# Side-chain replacements in a minibinder against a YCII-related protein

The target is a bacterial YCII-related domain-containing protein.

Target sequence: MAKEIILYNLRADVKEEDYVKWCASYKGPLLLSLPGAKSFTLVKMMGGITGNGQKGTSPGPTGSPYQFIGIMDTTGLEEWGKAHETKAFKEEFFPQWFSKWVADFYVLGGVEVYYGEKK

Starting binder sequence: GERRFFLLSERQRRRLRRAAERIARRFRGRSPAERDFARRSKNLLLYAAQIFGGLDLARETLKNLPPDEQRVFREVLREFARAYEAELR

A model of the two together, with the target as the first chain:
């Protein structure tokens, strides 16, 4: 299962609680309606630490390099790529996300190589 | 087999990232708002080029931006598009 992971910070002039409400009411449902979407998780980063226990050197407000991580599980990169050509995504959602909410972001792509659940 | 998530080689991606950073640094003498938006524009362009194989998302985003942001975005997009086309040759 291919994943798109977006690391990002919010603009200084918006409130985090407003962003989370917008995600629950608009961003999440919209993204989940698109071709190739299987699930979407929004994670607020609470802090960061180095592998040896030292405080991270990241510029993030909590010692994390980014405030948020968005994780989209997809049916595959080609179908998820087509979602980005939809009017809902490119003309409605993305301009709002990019211009109103997000200060900086970084996109990662990958494939799931192991999945496990505790019985 | 599944298609690769990145549509460009690692070398192409590195060259584009460097080009985008150079373009954004040209705004160093501009207002803080213009510098911030140029940096954000660079990230969008790298996202579009690396993940989705084109700049259509960026061009569509440009149409929906406020006029002052459109000006900065257009400057960054013009320069980045030249670098992107050079990598495709």
């Amino acid at each position: 299962m291919a994943k798109e992971i977006i690391l990002y910070n919010l603009r200084a002039d918006v409130k985090e609680e407003d962003y989370v409400k917008w995600c629950a009411s608009y961003k999440g449902p919209l993204l989940l309606s698109l071709p190739g979407a299987k699930s979407f998780t929004l994670v607020k980063m609470m802090g960061g630490i180095t592998g040896n226990g030292q405080k991270g050197t990241s510029p993030g407000p909590t010692g994390s390099p980014y405030q948020f991580i968005g994780i989209m599980d997809t049916t595959g990169l080609e179908e998820w790529g087509k979602a980005h050509e939809t009017k809902a995504f490119k003309e409605e959602f993305f301009p709002q996300w990019f211009s109103k909410w997000v200060a900086d972001f970084y996109v990662l792509g990958g494939v799931e190589v192991y999945y496990g659940e505790k019985k | 087999g599944e298609r690769r998530f990145f549509l460009l080689s690692e070398r192409q991606r590195r060259r584009l990232r460097r080009a985008a950073e150079r373009i954004a640094r040209r705004f160093r003498g501009r207002s803080p708002a213009e510098r911030d938006f140029a940096r954000r524009s660079k990230n969008l362009l790298l996202y579009a080029a690396q993940i989705f194989g084109g700049l259509d998302l960026a061009r569509e985003t440009l149409k929906n931006l406020p006029p002052d942001e459109q000006r900065v975005f257009r400057e960054v997009l013009r320069e980045f598009a030249r670098a992107y086309e050079a990598e495709l040759r």

All structures and binding outcomes described here come from computation, with none measured in the laboratory.

## The surface around target F98 and the strands

What happens when the binder takes R to D at position 40, S to R at 41, D to L at 56 and E to A at 69?

Result: The combination is predicted to be harmful, so the starting design remains the parent, the best design so far. The variant cannot be placed reliably on the target. In the parent, R40 on helix 2 hydrogen-bonds to the backbone of target F98, V102 and A103. Aspartate cannot donate such bonds, though any of the four replacements may contribute.

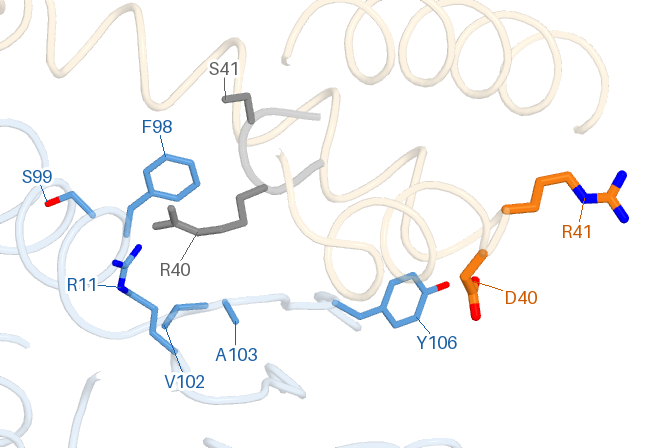
R to D at position 40 and S to R at 41, overlaid on the parent's pose near target F98 and A103, with old side chains gray, new ones orange and target residues blue. Dashes in these pictures mark polar contacts in a single prediction; only those that persist from model to model count as bonds in the text.

How does F to M at position 37 fare?

Result: This replacement is predicted to be helpful and is carried forward. Both side chains rest against target F98 from helix 2. Elsewhere, binder F5 gains target G110 and V111, while binder Y47 trades contact with target F105 for a hydrogen bond to target E4. Flexible methionine may let the binder settle more comfortably.

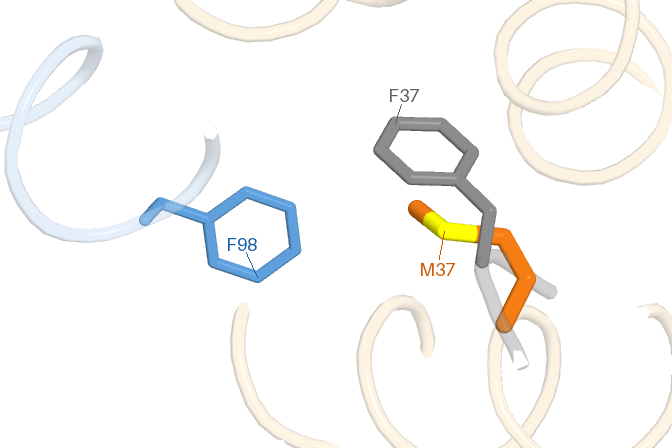
F to M at position 37, beside target F98.

What does T to E at position 61 do?

Result: It is predicted to be damaging. The parent's threonine, on helix 3, touches target F98, whereas the variant has no dependable bound arrangement. A longer, charged side chain probably fits poorly against this aromatic surface.

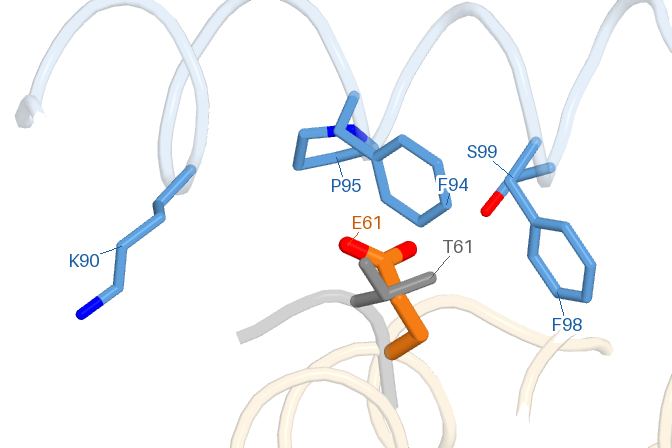
T to E at position 61, with target F94, P95 and F98.

What follows from F to H at position 5?

Result: Histidine is predicted to be harmful. From a loop near the binder's N-terminus, phenylalanine spreads over target A2, L77, G109, G110 and V111. Histidine retains only L77, suggesting that a smaller, more polar ring covers this patch less well.

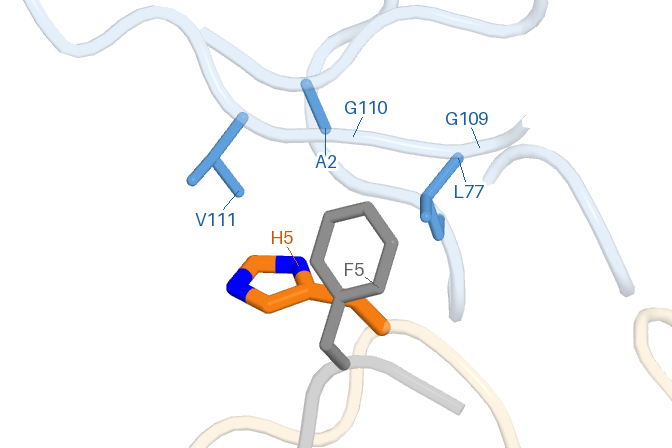
F to H at position 5, near target L77, G109 and V111.

What about T to L at position 61?

Result: The replacement is predicted to be damaging. Leucine meets target K90 and F94 in place of F98, and binder F5, L57 and L65 lose target V111, F89 and S99, respectively. Although leucine is hydrophobic, its extra bulk may disturb the surrounding fit.

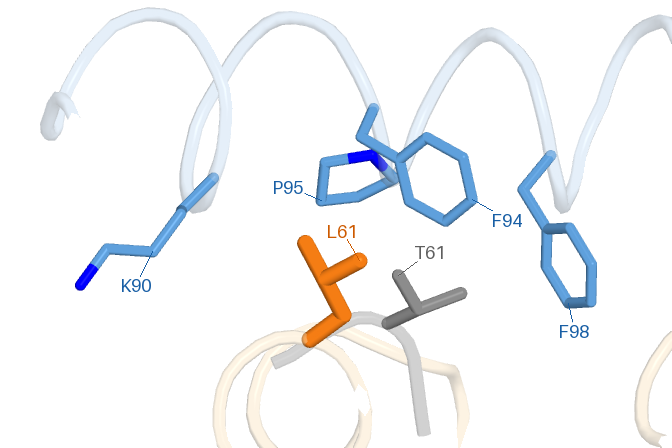
T to L at position 61, among target K90, F94 and F98.

How does a variant fare with D to E at position 36, K to L at 42, N to Q at 43 and A to E at 86?

Result: The set is predicted to be harmless but brings no gain, so the parent stays. Binder Q43 preserves asparagine's hydrogen bonds to target D104 and the F105 backbone, as a similar amide might. Binder position 36 lets go of target T57, while positions 42 and 86 have no lasting target contact before or after.

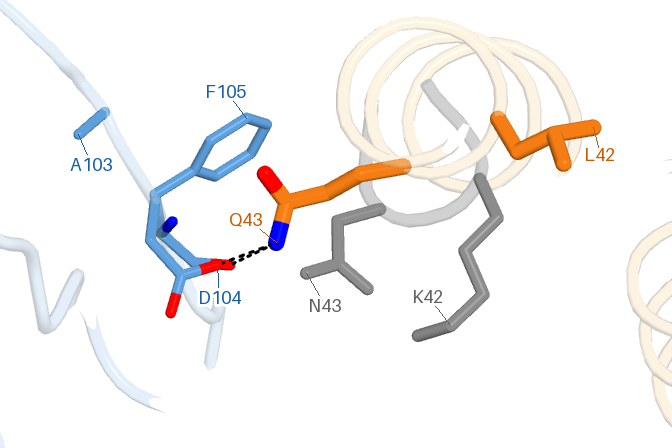
N to Q at position 43 and K to L at 42, with target D104 and F105.

What is the effect of T to Y at position 61?

Result: Tyrosine is predicted to be severely damaging. Where threonine sat against target F98, the large ring leaves the binder without a reliable placement. Glutamate, leucine and tyrosine differ chemically but all exceed threonine in size, which points to limited room.

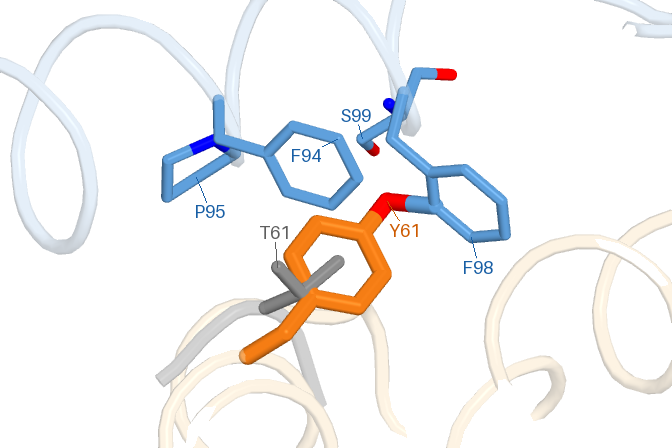
T to Y at position 61, near target P95, F98 and S99.

What comes of R to I at position 40?

Result: This variant is predicted to be harmful to binding. Isoleucine still touches target F98 and A103 but cannot make arginine's hydrogen bonds to the target backbone. Those bonds seem to outweigh any repulsion between binder R40 and nearby target R11.

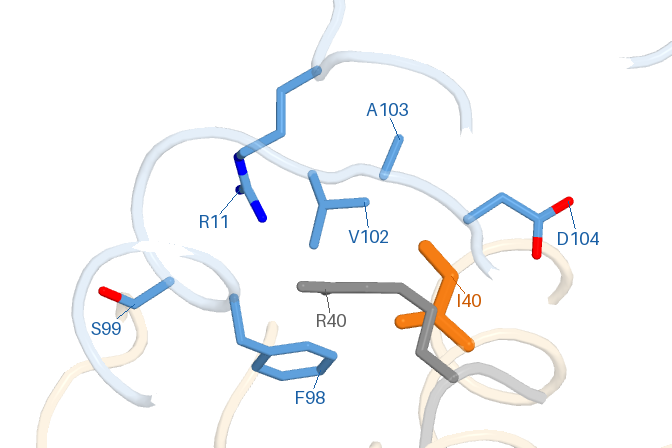
R to I at position 40, with target R11, F98, V102 and A103.

What if R to D at position 40 comes with L to Y at 44, F to Y at 52 and E to D at 60?

Result: Together they are predicted to be very damaging. No trustworthy complex emerges, so the cause is uncertain. The variant gives up arginine's backbone bonds and may also crowd target F94 and F98, where binder L44 sat.

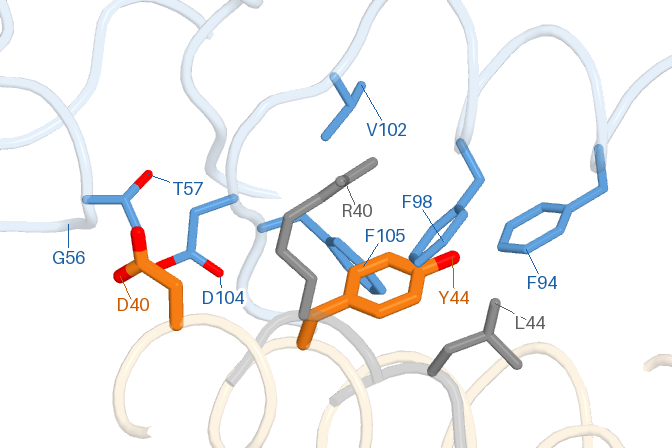
R to D at position 40 and L to Y at 44, overlaid on the parent's pose near target F94, F98 and F105.

## Target E4 and the helical surface from L77 to F94

What happens with R to G at position 4, D to E at 36, I to R at 51 and F to V at 52?

Result: This combination is predicted to be highly advantageous, and all four replacements enter the parent. On helix 2, I51 simply touched target L77, whereas R51 hydrogen-bonds to its backbone and forms a salt bridge with target E4. Binder V52 keeps phenylalanine's contact with target H84 but loses F89, and binder G4 and E36 only graze the target. The new polar contacts are a plausible cause, though this variant cannot separate the four effects.

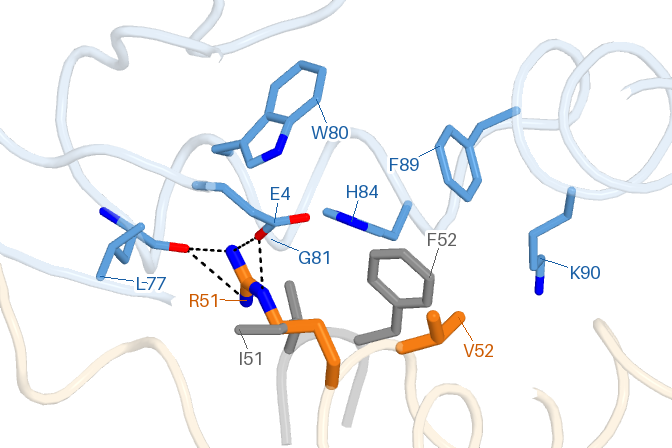
I to R at position 51 and F to V at 52, with target E4, L77 and H84.

How does L to F at position 57 turn out?

Result: It is predicted to be harmful. This helix 3 position keeps target K90 and F94 and adds F89, but binder T61 loses target P95. The larger ring may nudge the helix out of place.

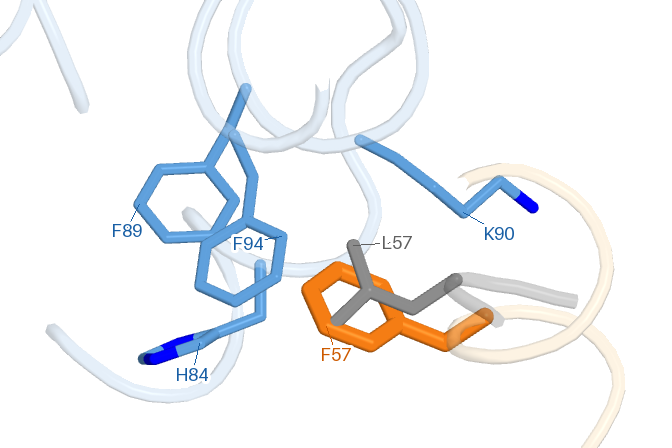
L to F at position 57, among target F89, K90 and F94.

What does R to L at position 51 do?

Result: Leucine is predicted to be strongly damaging. It leans on target H84, and both the salt bridge to target E4 and the bond to the L77 backbone disappear. Because only this position changes, the variant supports the idea that arginine's polar contacts matter.

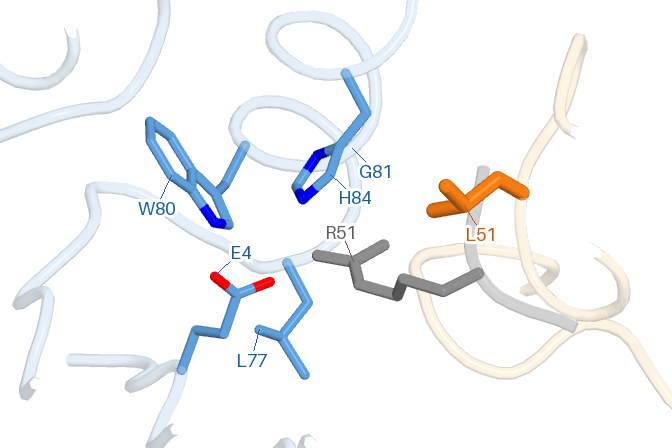
R to L at position 51, near target E4, L77 and H84.

And L to I at position 57?

Result: Isoleucine is predicted to be tolerated, with no clear change, and the parent keeps leucine. Like phenylalanine, it adds target F89 to K90 and F94. Side-chain size therefore seems to matter more here than reaching F89.

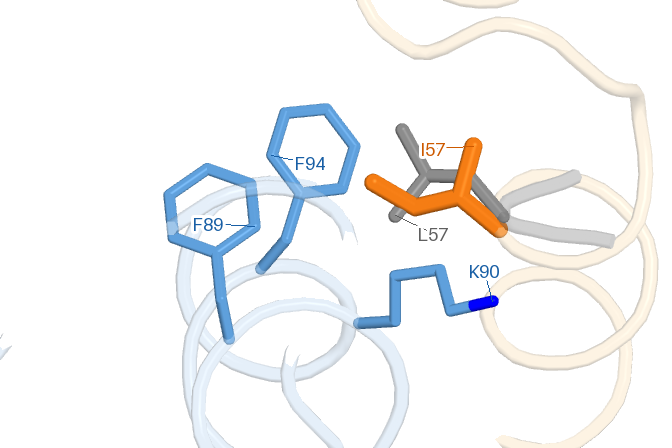
L to I at position 57, beside target F89, K90 and F94.

What follows from E to V at position 2, F to Y at 5, E to M at 60 and L to Y at 65?

Result: The group is predicted to be very harmful. Binder Y5 gains a hydrogen bond to target E4 but loses V107 and L108. Binder V2 settles on target L77, binder M60 adds target K90 and removes a like-charge pairing with target E91, and binder Y65 keeps target F98 and S99. On helix 2, M37 loses target F98 and N43 loses its bond to target D104. These losses may outweigh the gains, but no single replacement can be blamed.

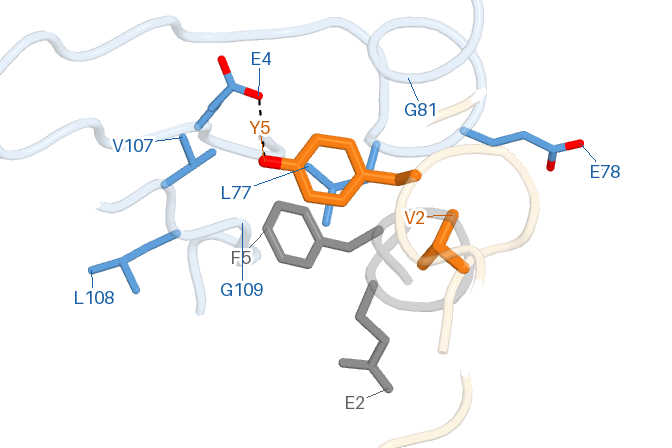
F to Y at position 5 and E to V at 2, with target E4, L77, V107 and L108.

## The target strand at D104 and F105

What is the effect of R to H at position 39?

Result: The replacement is predicted to be harmless, roughly matching the parent, and is not retained. A hydrogen bond to target D104 takes the place of a salt bridge, so a full positive charge appears unnecessary at this helix 2 position.

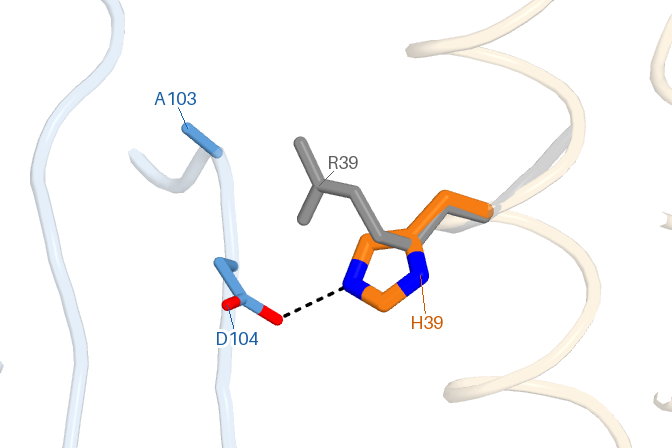
R to H at position 39, beside target A103 and D104.

How does N to Y at position 43 fare?

Result: Tyrosine is predicted to be tolerated without improving on the parent, so asparagine stays. The hydrogen bond to target D104 goes, but the ring lies against D104 and F105, which may compensate.

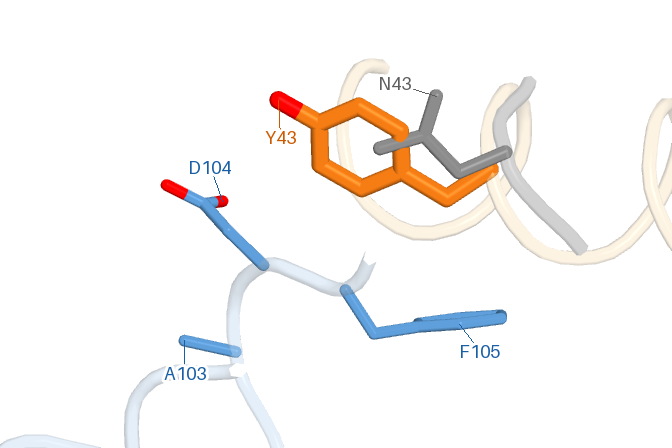
N to Y at position 43, next to target D104 and F105.

## The target helices at P95 and E85

What comes of N to V at position 64?

Result: Valine is predicted to be advantageous and joins the parent. Both residues touch target P95 from helix 3, and a nonpolar side chain probably suits the proline ring better than an amide does. The gain comes even though binder R39 loses its salt bridge to target D104.

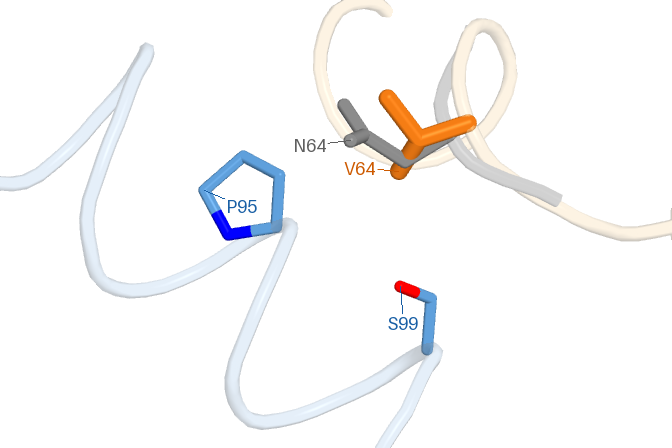
N to V at position 64, with target P95 and S99.

What happens with M to F at position 37, N to Q at 43, R to I at 51 and V to Q at 52?

Result: This set is predicted to be highly damaging. Binder I51 keeps target H84 but lacks arginine's links to E4 and L77, while binder position 52 moves from target H84 and K90 to G81 and E85. Binder Q43 loses the bond to target D104, and binder F37 still meets target F98. Losing R51 probably contributes, given the leucine variant at that position, though its share is not isolated here.

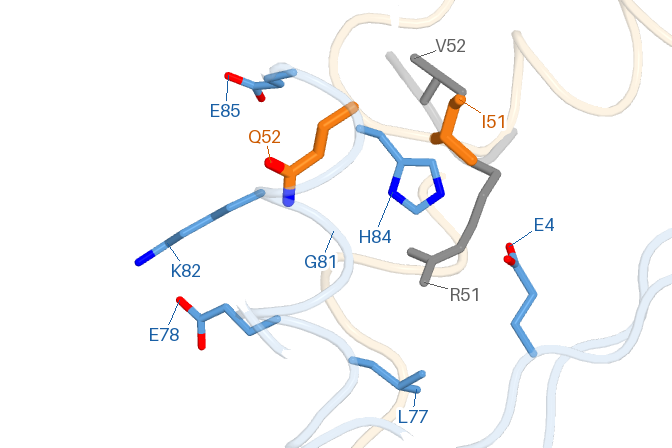
V to Q at position 52 and R to I at 51, near target E4, G81, H84 and E85.

What about G to Q at position 53?

Result: Glutamine is predicted to be harmful. Glycine has no persistent target contact and glutamine only brushes target E85, so the contacts do not explain the outcome. The loop after helix 2 may need a backbone shape that glycine adopts more easily.

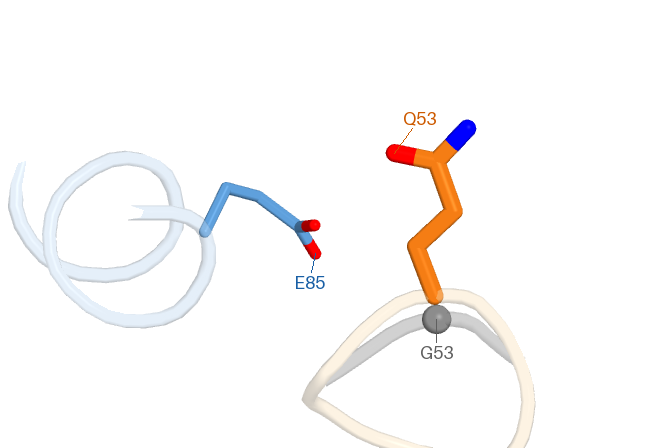
G to Q at position 53, near target E85.

## The whole interface

The best design carries R to G at position 4, D to E at 36, F to M at 37, I to R at 51, F to V at 52 and N to V at 64. Together these are predicted to be highly advantageous over the start, and the interface is modelled with confidence.

Final binder sequence: GERGFFLLSERQRRRLRRAAERIARRFRGRSPAEREMARRSKNLLLYAAQRVGGLDLARETLKVLPPDEQRVFREVLREFARAYEAELR

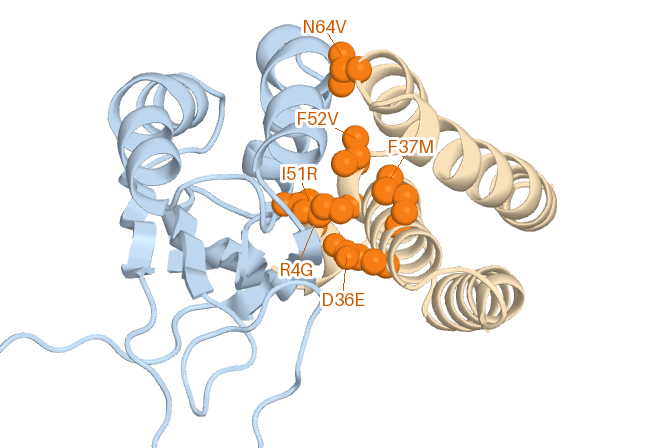
The final complex, with the target pale blue, the binder pale orange and side chains that differ from the start as orange spheres.

The predictions favor arginine at binder positions 40 and 51. The first bonds to the target backbone at F98, V102 and A103, and the second reaches target E4 and the L77 backbone. Around them, the favored packing is largely nonpolar: phenylalanine at 5 over target L77 and the strand near G109, methionine at 37 against target F98, leucine or isoleucine at 57 against target K90 and F94, and valine at 64 on target P95. Binder L44 and Y47 also cover the target's aromatic surface, though neither is tested alone. Positions 39 and 43, facing target D104, are more permissive.

The predictions disfavor aliphatic replacements for either arginine, histidine at 5 and a phenyl ring at 57. They also favor staying small where room or backbone shape appears restrictive, with threonine at 61 and glycine at 53.